The target is [ribosomal protein bS18]-alanine N-acetyltransferase from Idiomarina.

Target sequence: MKTVSTEDTKIENFEPGKPEFEVENKAHSHPWSWTVFSQSVGEHYRCRRLTQGSQVIGFTICQRVADELTLHNIAVDPAFQGRGYGNKLMQDLLDYASDHQYVVFLEVRVSNSAAIRLYEQNGFDTVGRRLNYYPLDGGREDALVMRWSRQQD

Starting nanobody binder, numbered sequentially: EVQLVESGGRLVRTGGSLRLSCAASGFVDSIGTEGWFRQAPGKEREVVAAIRLFIDTTTHASFVKGRFTISRDNAKNTVYLQMNSLKPEDTAVYYCAADNSLIGIARDTVDYWGQGTQVTVSS

Folding the sequences together gives this model.
């Protein structure tokens, strides 16, 4: 039996650029504009990308707010979804949060079942709901607020 | 258009206490998070405490934890900062801030700022 090469992936810091913006546009039904995406730089931003060689697979964009983290954006290129890469990005974030004893918050559209499932599987709980928060074609959609905190001991 | 008006800043002695107030008016329904920032002479604005209106949770910067408490009176659209055990390094202009985000407020993304109120802590 041949030994199959394991994927050579890494997670590293990045500044938002065109390769990651292409993933943003592919991965989200309501992607950020380039202006908003490219402005996720500076003090207290934590931007991490997952790559295989030169290929950008996905990313997270977080910001520290006081002694807590806000997960602003997580994306995995659709061509690479369903392979555990979302969990890999999430674990990178949660390991960092655990090491610093940060709580993590996020907002998510109620219709984004895949993201909500990913968050719940990684220990996030829903802690609030804002009616009609997100714009939608022909209306508005609710947001969930979710929270993660380190398990005691 | 949201207007934020701070009050309560003054000179106090080390070890003293002070309560700041921030009244919000205008289109307040858009606010998801409110908070207090401070700016000491020669330094950048930094977050002191924040309160999330929709899940009624608070956060405090580690340098004020146990000494400062943020709270809100929803009926008056007013947020408070109770400052106890004041130290000379707490001397700063304190700014009320509001943001549309439901979860976070950061200096570079604040939607609305108040005018600031001076707190001076004498040694």
């Amino acid at each position: 039996m041949k030994t199959v090469s394991t994927e050579d992936t890494k997670i590293e810091n990045f500044e938002p650029g065109k390769p990651e913006f292409e993933v943003e546009n592919k991965a989200h039904s309501h992607p950020w504009s380039w202006t908003v995406f490219s402005q996720s730089v500076g003090e207290h931003y934590r931007c991490r990308r997952l790559t295989q060689g030169s290929q950008v697979i996905g990313f997270t964009i977080c910001q520290r707010v006081a002694d807590e983290l806000t997960l602003h954006n997580i994306a995995v290129d659709p061509a690479f979804q369903g392979r555990g890469y979302g969990n890999k990005l999430m674990q990178d974030l949660l390991d960092y949060a655990s090491d610093h004893q940060y709580v993590v918050f996020l907002e998510v559209r109620v219709s984004n079942s895949a993201a909500i499932r990913l968050y719940e599987q990684n220990g996030f709980d829903t802690v609030g709901r804002r009616l009609n928060y997100y714009p939608l074609d022909g209306g508005r959609e609710d947001a969930l607020v979710m929270r993660w905190s380190r398990q005691q001991d | 258009e949201v207007q934020l008006v701070e009050s309560g800043g003054r000179l106090v002695r080390t070890g003293g206490s002070l309560r700041l107030s921030c009244a919000a008016s205008g289109f307040v329904d858009s606010i998801g998070t409110e908070g207090w920032f401070r700016q000491a002479p020669g330094k950048e604005r930094e977050v002191v405490a924040a309160i999330r209106l929709f899940i009624d949770t608070t956060t405090h910067a580690s340098f004020v934890k146990g000494r400062f408490t943020i709270s809100r009176d929803n009926a008056k659209n007013t947020v408070y900062l109770q400052m106890n055990s004041l130290k000379p390094e707490d001397t700063a202009v304190y700014y009320c801030a509001a943001d549309n985000s439901l979860i976070g407020i950061a200096r570079d993304t604040v939607d609305y700022w108040g005018q600031g109120t001076q707190v001076t802590v004498s040694s």

However plausible, the structures and binding effects described here are computed predictions, not measurements.

## Variant 1

Q: Binder Thr58 grazes target Glu68, while Leu102 rests against target Glu107, Arg130, Tyr133 and Val145, its backbone hydrogen-bonding to Glu107. How would Thr58Asn with Leu102Tyr change the interaction?

A: It is predicted to weaken it, so the start remains the running best. The variant cannot be placed reliably on the target. Tyrosine may be too bulky, but either substitution could be responsible.

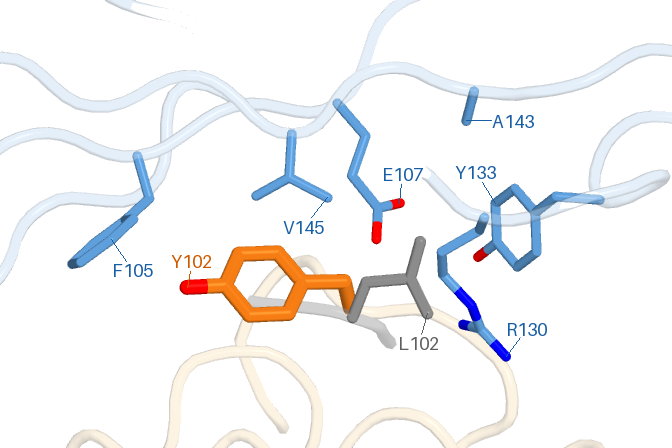
Leu102Tyr, old side chain gray and new orange, with target residues including Glu107, Arg130 and Tyr133 in blue. Only one of the repeated predictions is pictured each time, with dashes for its possible hydrogen bonds; only those that persist from model to model count as bonds in the text.

## Variant 2

Q: Binder Phe54 lies against target Arg130, and Asn100 brushes target Tyr133. Does binding get worse or better with Phe54Leu and Asn100Lys?

A: Far better, by prediction, and both are carried forward. Leu54 meets target Gly128 and Arg129, and the Lys100 backbone hydrogen-bonds to Tyr133, although binder Ile55 leaves target Phe105. A better-fitting leucine, the new bond, or both may help.

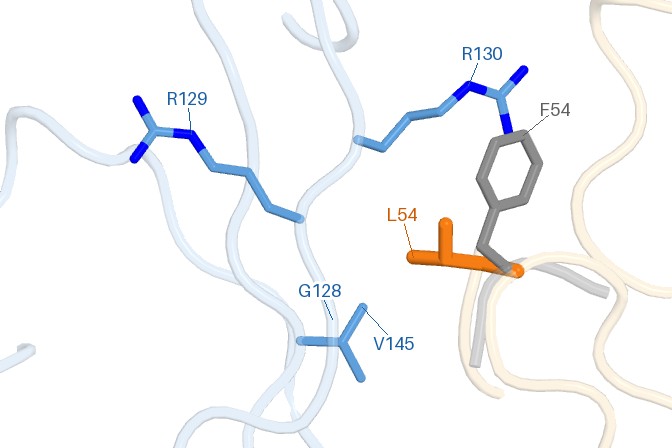
Phe54Leu beside target Gly128, Arg129 and Arg130.

## Variant 3

Q: Binder Arg52 forms a salt bridge with target Glu68 and touches Phe105. Binder Leu102 bonds to target Glu107 and contacts Arg130, Tyr133 and Val145. Does the Arg52Met, Leu102Phe variant bind more tightly than the running best?

A: No; predicted binding is far weaker, and no dependable complex emerges. Methionine cannot form the salt bridge and phenylalanine may crowd its site, but their effects cannot be separated.

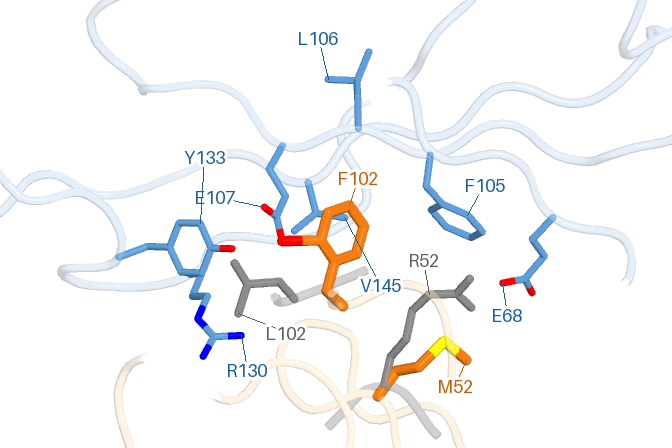
Arg52Met and Leu102Phe with target Glu68, Phe105, Glu107 and Tyr133.

## Variant 4

Q: Binder Thr59, in CDR2, sits against target Glu68. How would Thr59Lys change the interaction?

A: It is expected to weaken it greatly. Yet Lys59 makes salt bridges with target Asp67 and Glu68, and binder Ile31 gains a backbone hydrogen bond to target Arg130. These contacts do not explain the loss; perhaps confining a long, charged side chain costs more than the pairing returns.

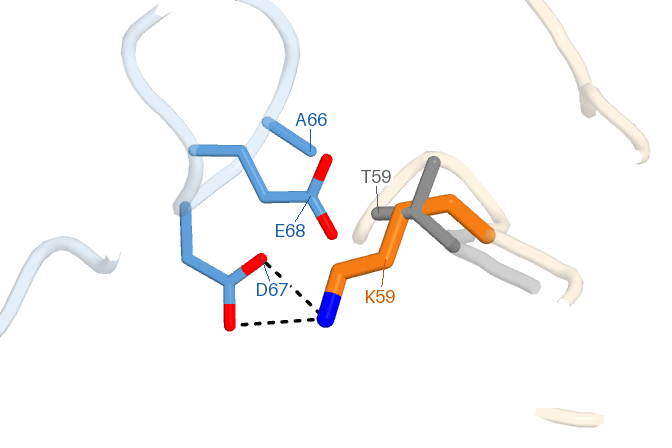
Thr59Lys near target Ala66, Asp67 and Glu68.

## Variant 5

Q: The backbone of binder Asp29 hydrogen-bonds to target Arg130, and binder Asp108 bonds to target Gln63. Does binding get worse or better with Asp29His and Asp108Glu?

A: Far worse, as modelled. His29 keeps the backbone bond, while the longer Glu108 switches to target Tyr45. Losing either the Gln63 bond or a negative charge near Arg130 could be the cost.

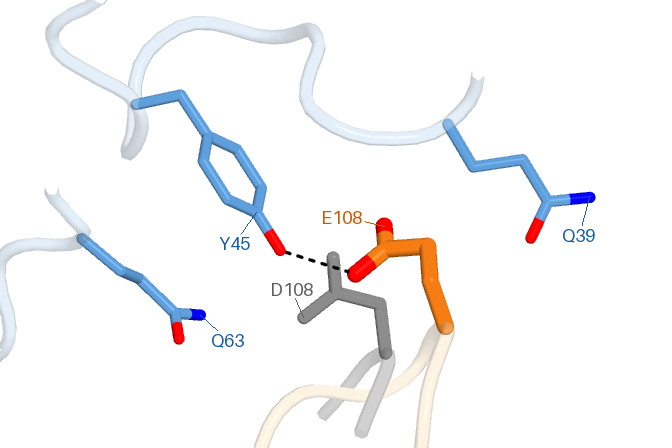
Asp108Glu with target Gln39, Tyr45 and Gln63.

## Variant 6

Q: Binder Leu54, in CDR2, lies along target Gly128 and Arg129. Does the Leu54Gln variant bind more tightly than the running best?

A: No; computed binding is much weaker. Gln54 only skims Arg129, binder Leu102 loses target Tyr133, and hydrogen bonds rearrange elsewhere. This stretch of target strand probably prefers a nonpolar partner to an amide that must shed water.

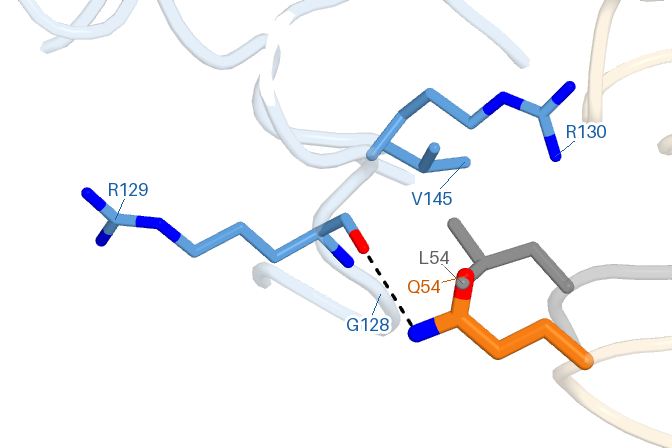
Leu54Gln alongside target Gly128, Arg129 and Arg130.

## Variant 7

Q: Binder Ile103, in CDR3, nestles among target Thr70, Phe105, Leu106, Glu107 and Val145. How would Ile103Val change the interaction?

A: It is predicted to strengthen it, making this the running best. Valine retains Phe105, Leu106 and Val145. The reduced contact does not explain the gain, though a smaller hydrophobic side chain may sit with less strain.

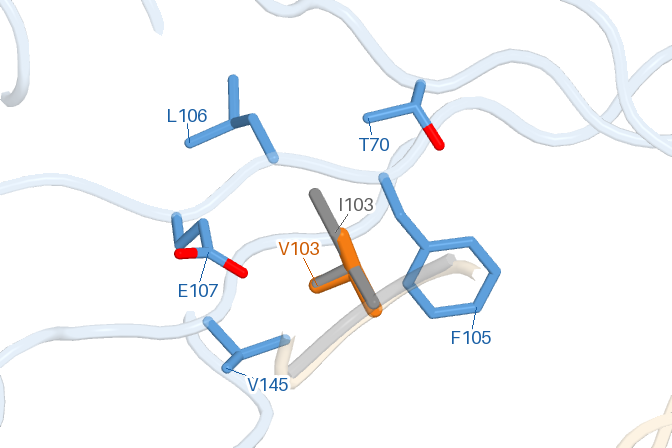
Ile103Val among target Thr70, Phe105, Leu106 and Val145.

## Variant 8

Q: Binder Leu102 touches target Arg130, Tyr133 and Val145, with a backbone hydrogen bond to Glu107. Does binding get worse or better with Leu102Ile?

A: Worse, the prediction says. Isoleucine keeps those neighbours, but the Glu107 bond disappears, as does the bond from binder Lys100 to target Tyr133. Those losses need not be the cause: branching next to the backbone may itself fit poorly here.

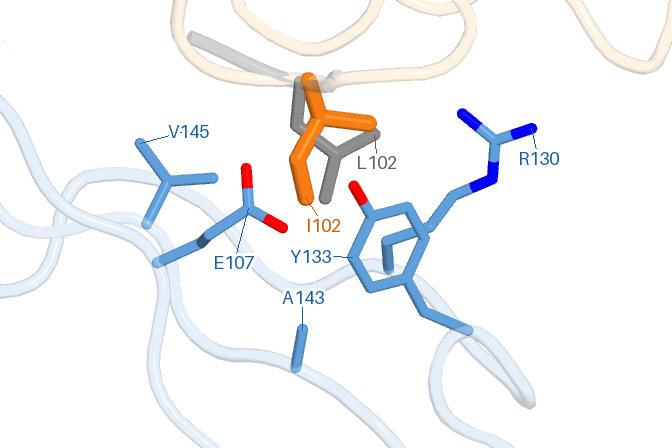
Leu102Ile with target Glu107, Arg130, Tyr133 and Val145.

## Variant 9

Q: Binder Leu102 again starts bonded to target Glu107 and resting on Arg130, Tyr133 and Val145. Does the Leu102Pro variant bind more tightly than the running best?

A: No, predicted binding is essentially unchanged, and leucine stays. Proline preserves the packing but, lacking a backbone NH, loses the Glu107 bond. Binder Lys100 moves its backbone bond from target Tyr133 to Arg130, where binder Ser30 also replaces Asp29. Nonpolar fit may matter more than the Glu107 bond, or the new bonds may compensate.

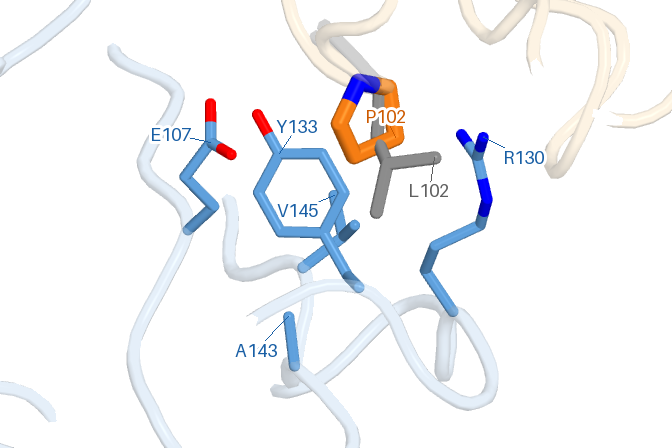
Leu102Pro near target Glu107, Arg130, Tyr133 and Val145.

## Variant 10

Q: Binder Thr59 contacts target Glu68, and Asp108 now hydrogen-bonds to target Tyr45 and Gln63. How would Thr59Tyr with Asp108Gln change the interaction?

A: It is expected to weaken it. Tyr59 adds contact with target Val65, but Gln108 merely brushes target Gln39 and Tyr45. Losing the aspartate's hydrogen bonds is a plausible cause, though tyrosine's bulk could contribute.

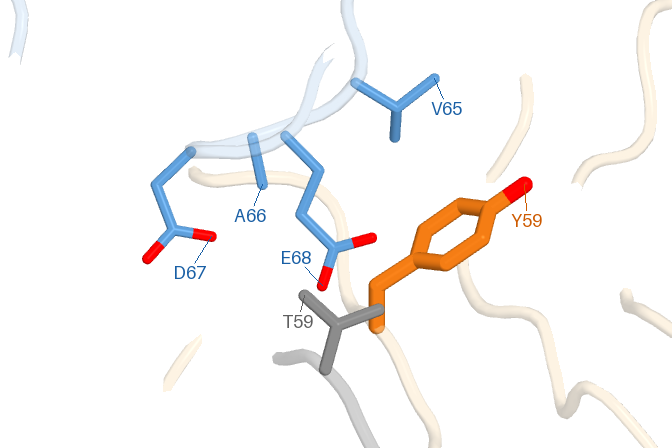
Thr59Tyr beside target Val65 and Glu68.

## Variant 11

Q: Binder Arg52 pairs with target Glu68 and leans on Phe105, while binder Val103 contacts target Phe105, Leu106 and Val145. Does binding get worse or better with Arg52Lys and Val103Tyr?

A: Much worse, by prediction, with no trustworthy binding geometry. Lysine keeps the charge but lacks arginine's flat hydrogen-bonding tip, and tyrosine may overfill valine's space. Either could account for the drop.

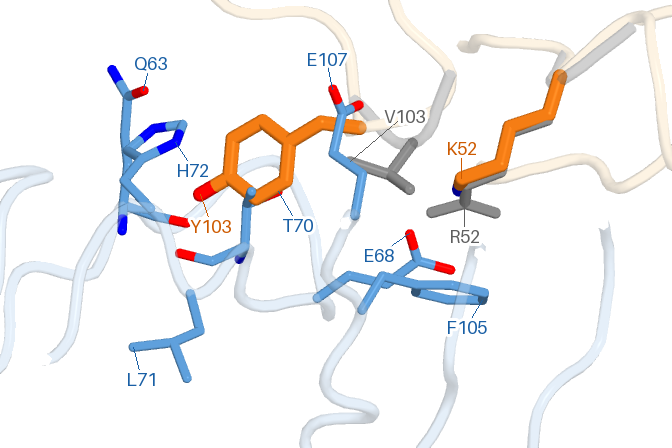
Arg52Lys and Val103Tyr overlaid on the running best's pose, with target Glu68, Thr70 and Phe105.

## Variant 12

Q: Binder Arg52 holds target Glu68 and Phe105, and Val103 meets target Phe105, Leu106 and Val145. Does the Arg52Asn, Val103Thr variant bind more tightly than the running best?

A: No; modelled binding is far weaker, and the binder's placement is uncertain. Asparagine is short and neutral, while threonine brings a hydroxyl to a hydrophobic patch. Both may contribute.

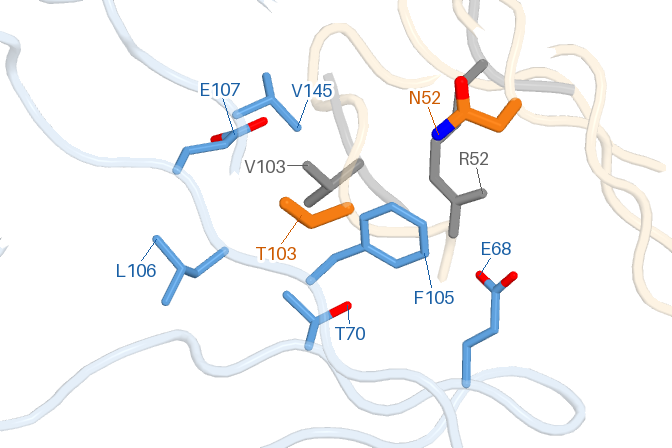
Arg52Asn and Val103Thr with target Glu68, Phe105, Leu106 and Val145.

## Variant 13

Q: Binder Arg52 reaches from CDR2 to target Glu68 and Phe105. How would Arg52Ala alone change the interaction?

A: It is predicted to weaken it sharply, leaving no reliable structure to inspect. This substitution isolates the arginine's importance, which probably comes from its salt bridge and its contact with the aromatic ring.

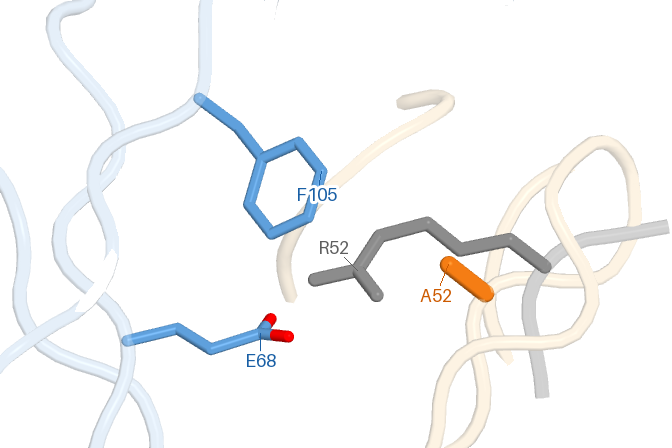
Arg52Ala with target Glu68 and Phe105.

## Variant 14

Q: Binder Arg52 offers charge to target Glu68 and a contact surface to Phe105. Does binding get worse or better with Arg52Tyr?

A: Far worse, as computed, and the new contacts cannot be assigned with confidence. Tyrosine is large and flat but uncharged, suggesting that bulk cannot replace the salt bridge.

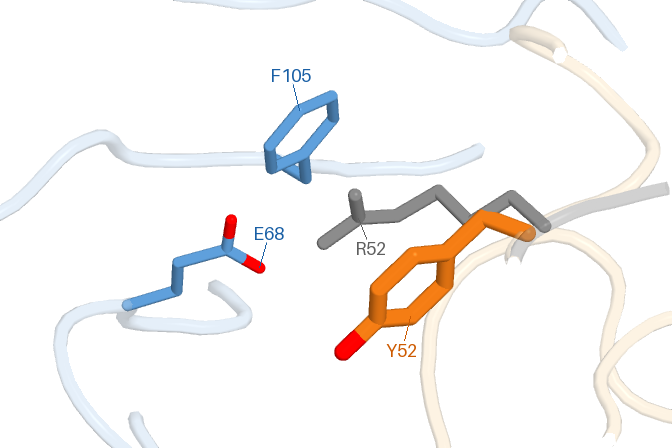
Arg52Tyr overlaid on the running best's pose, with target Glu68 and Phe105.

## Variant 15

Q: Binder Gly104, in CDR3, makes only glancing contact with target Thr70. Does the Gly104Thr variant bind more tightly than the running best?

A: Yes, it is predicted to bind more tightly, and the substitution is kept. Thr104 settles against Thr70, probably filling space that glycine leaves empty and perhaps steadying the loop.

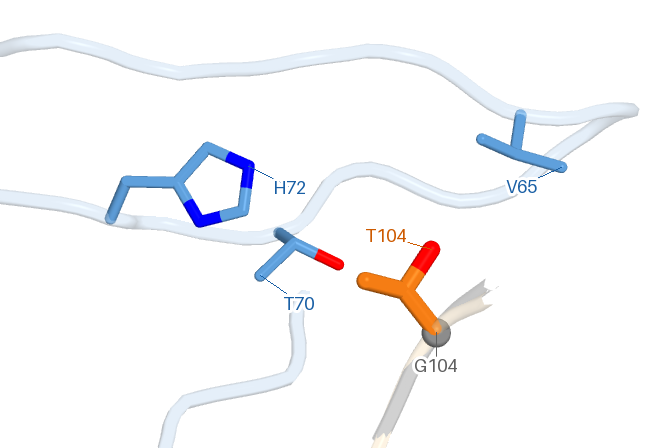
Gly104Thr near target Val65, Thr70 and His72.

## What this target wants

The best design overall carries Phe54Leu, Asn100Lys, Ile103Val and Gly104Thr. It has a confidently modelled interface and is predicted to bind far better than the start.

Final sequence: EVQLVESGGRLVRTGGSLRLSCAASGFVDSIGTEGWFRQAPGKEREVVAAIRLLIDTTTHASFVKGRFTISRDNAKNTVYLQMNSLKPEDTAVYYCAADKSLVTIARDTVDYWGQGTQVTVSS

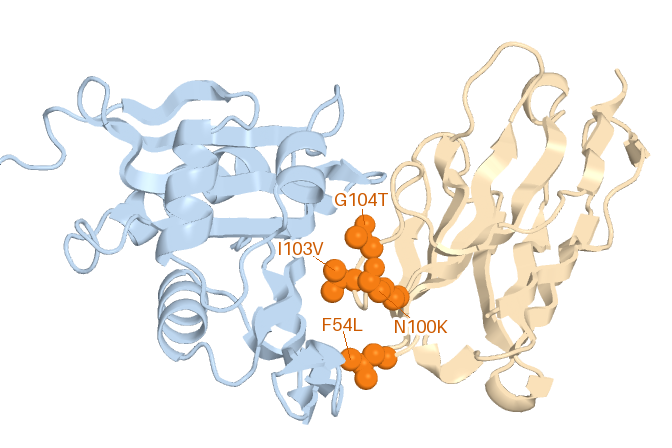
The final complex, target pale blue and binder pale orange, with side chains that differ from the start as orange spheres.

CDR2 and CDR3 carry most of the interface, against the target's strands. In CDR2, the predictions favor arginine at 52 for target Glu68 and Phe105, nonpolar leucine at 54 along target Gly128 to Arg130, and compact threonine at 59.

In CDR3, they favor leucine at 102, with proline tolerated, small hydrophobic valine at 103, and threonine at 104 against target Thr70. Hydrogen bonds link the binder's Lys100 backbone to target Tyr133, Ser101 to target Glu107, and Asp108 to target Tyr45 and Gln63, although no variant isolates these binder positions.

The predictions argue against replacing Arg52, and against glutamine at 54, isoleucine at 102, or lysine at 59 despite its salt bridges. Aromatic residues at 102 or 103 and replacements for Asp108 also look unfavorable, but that evidence comes only from paired substitutions.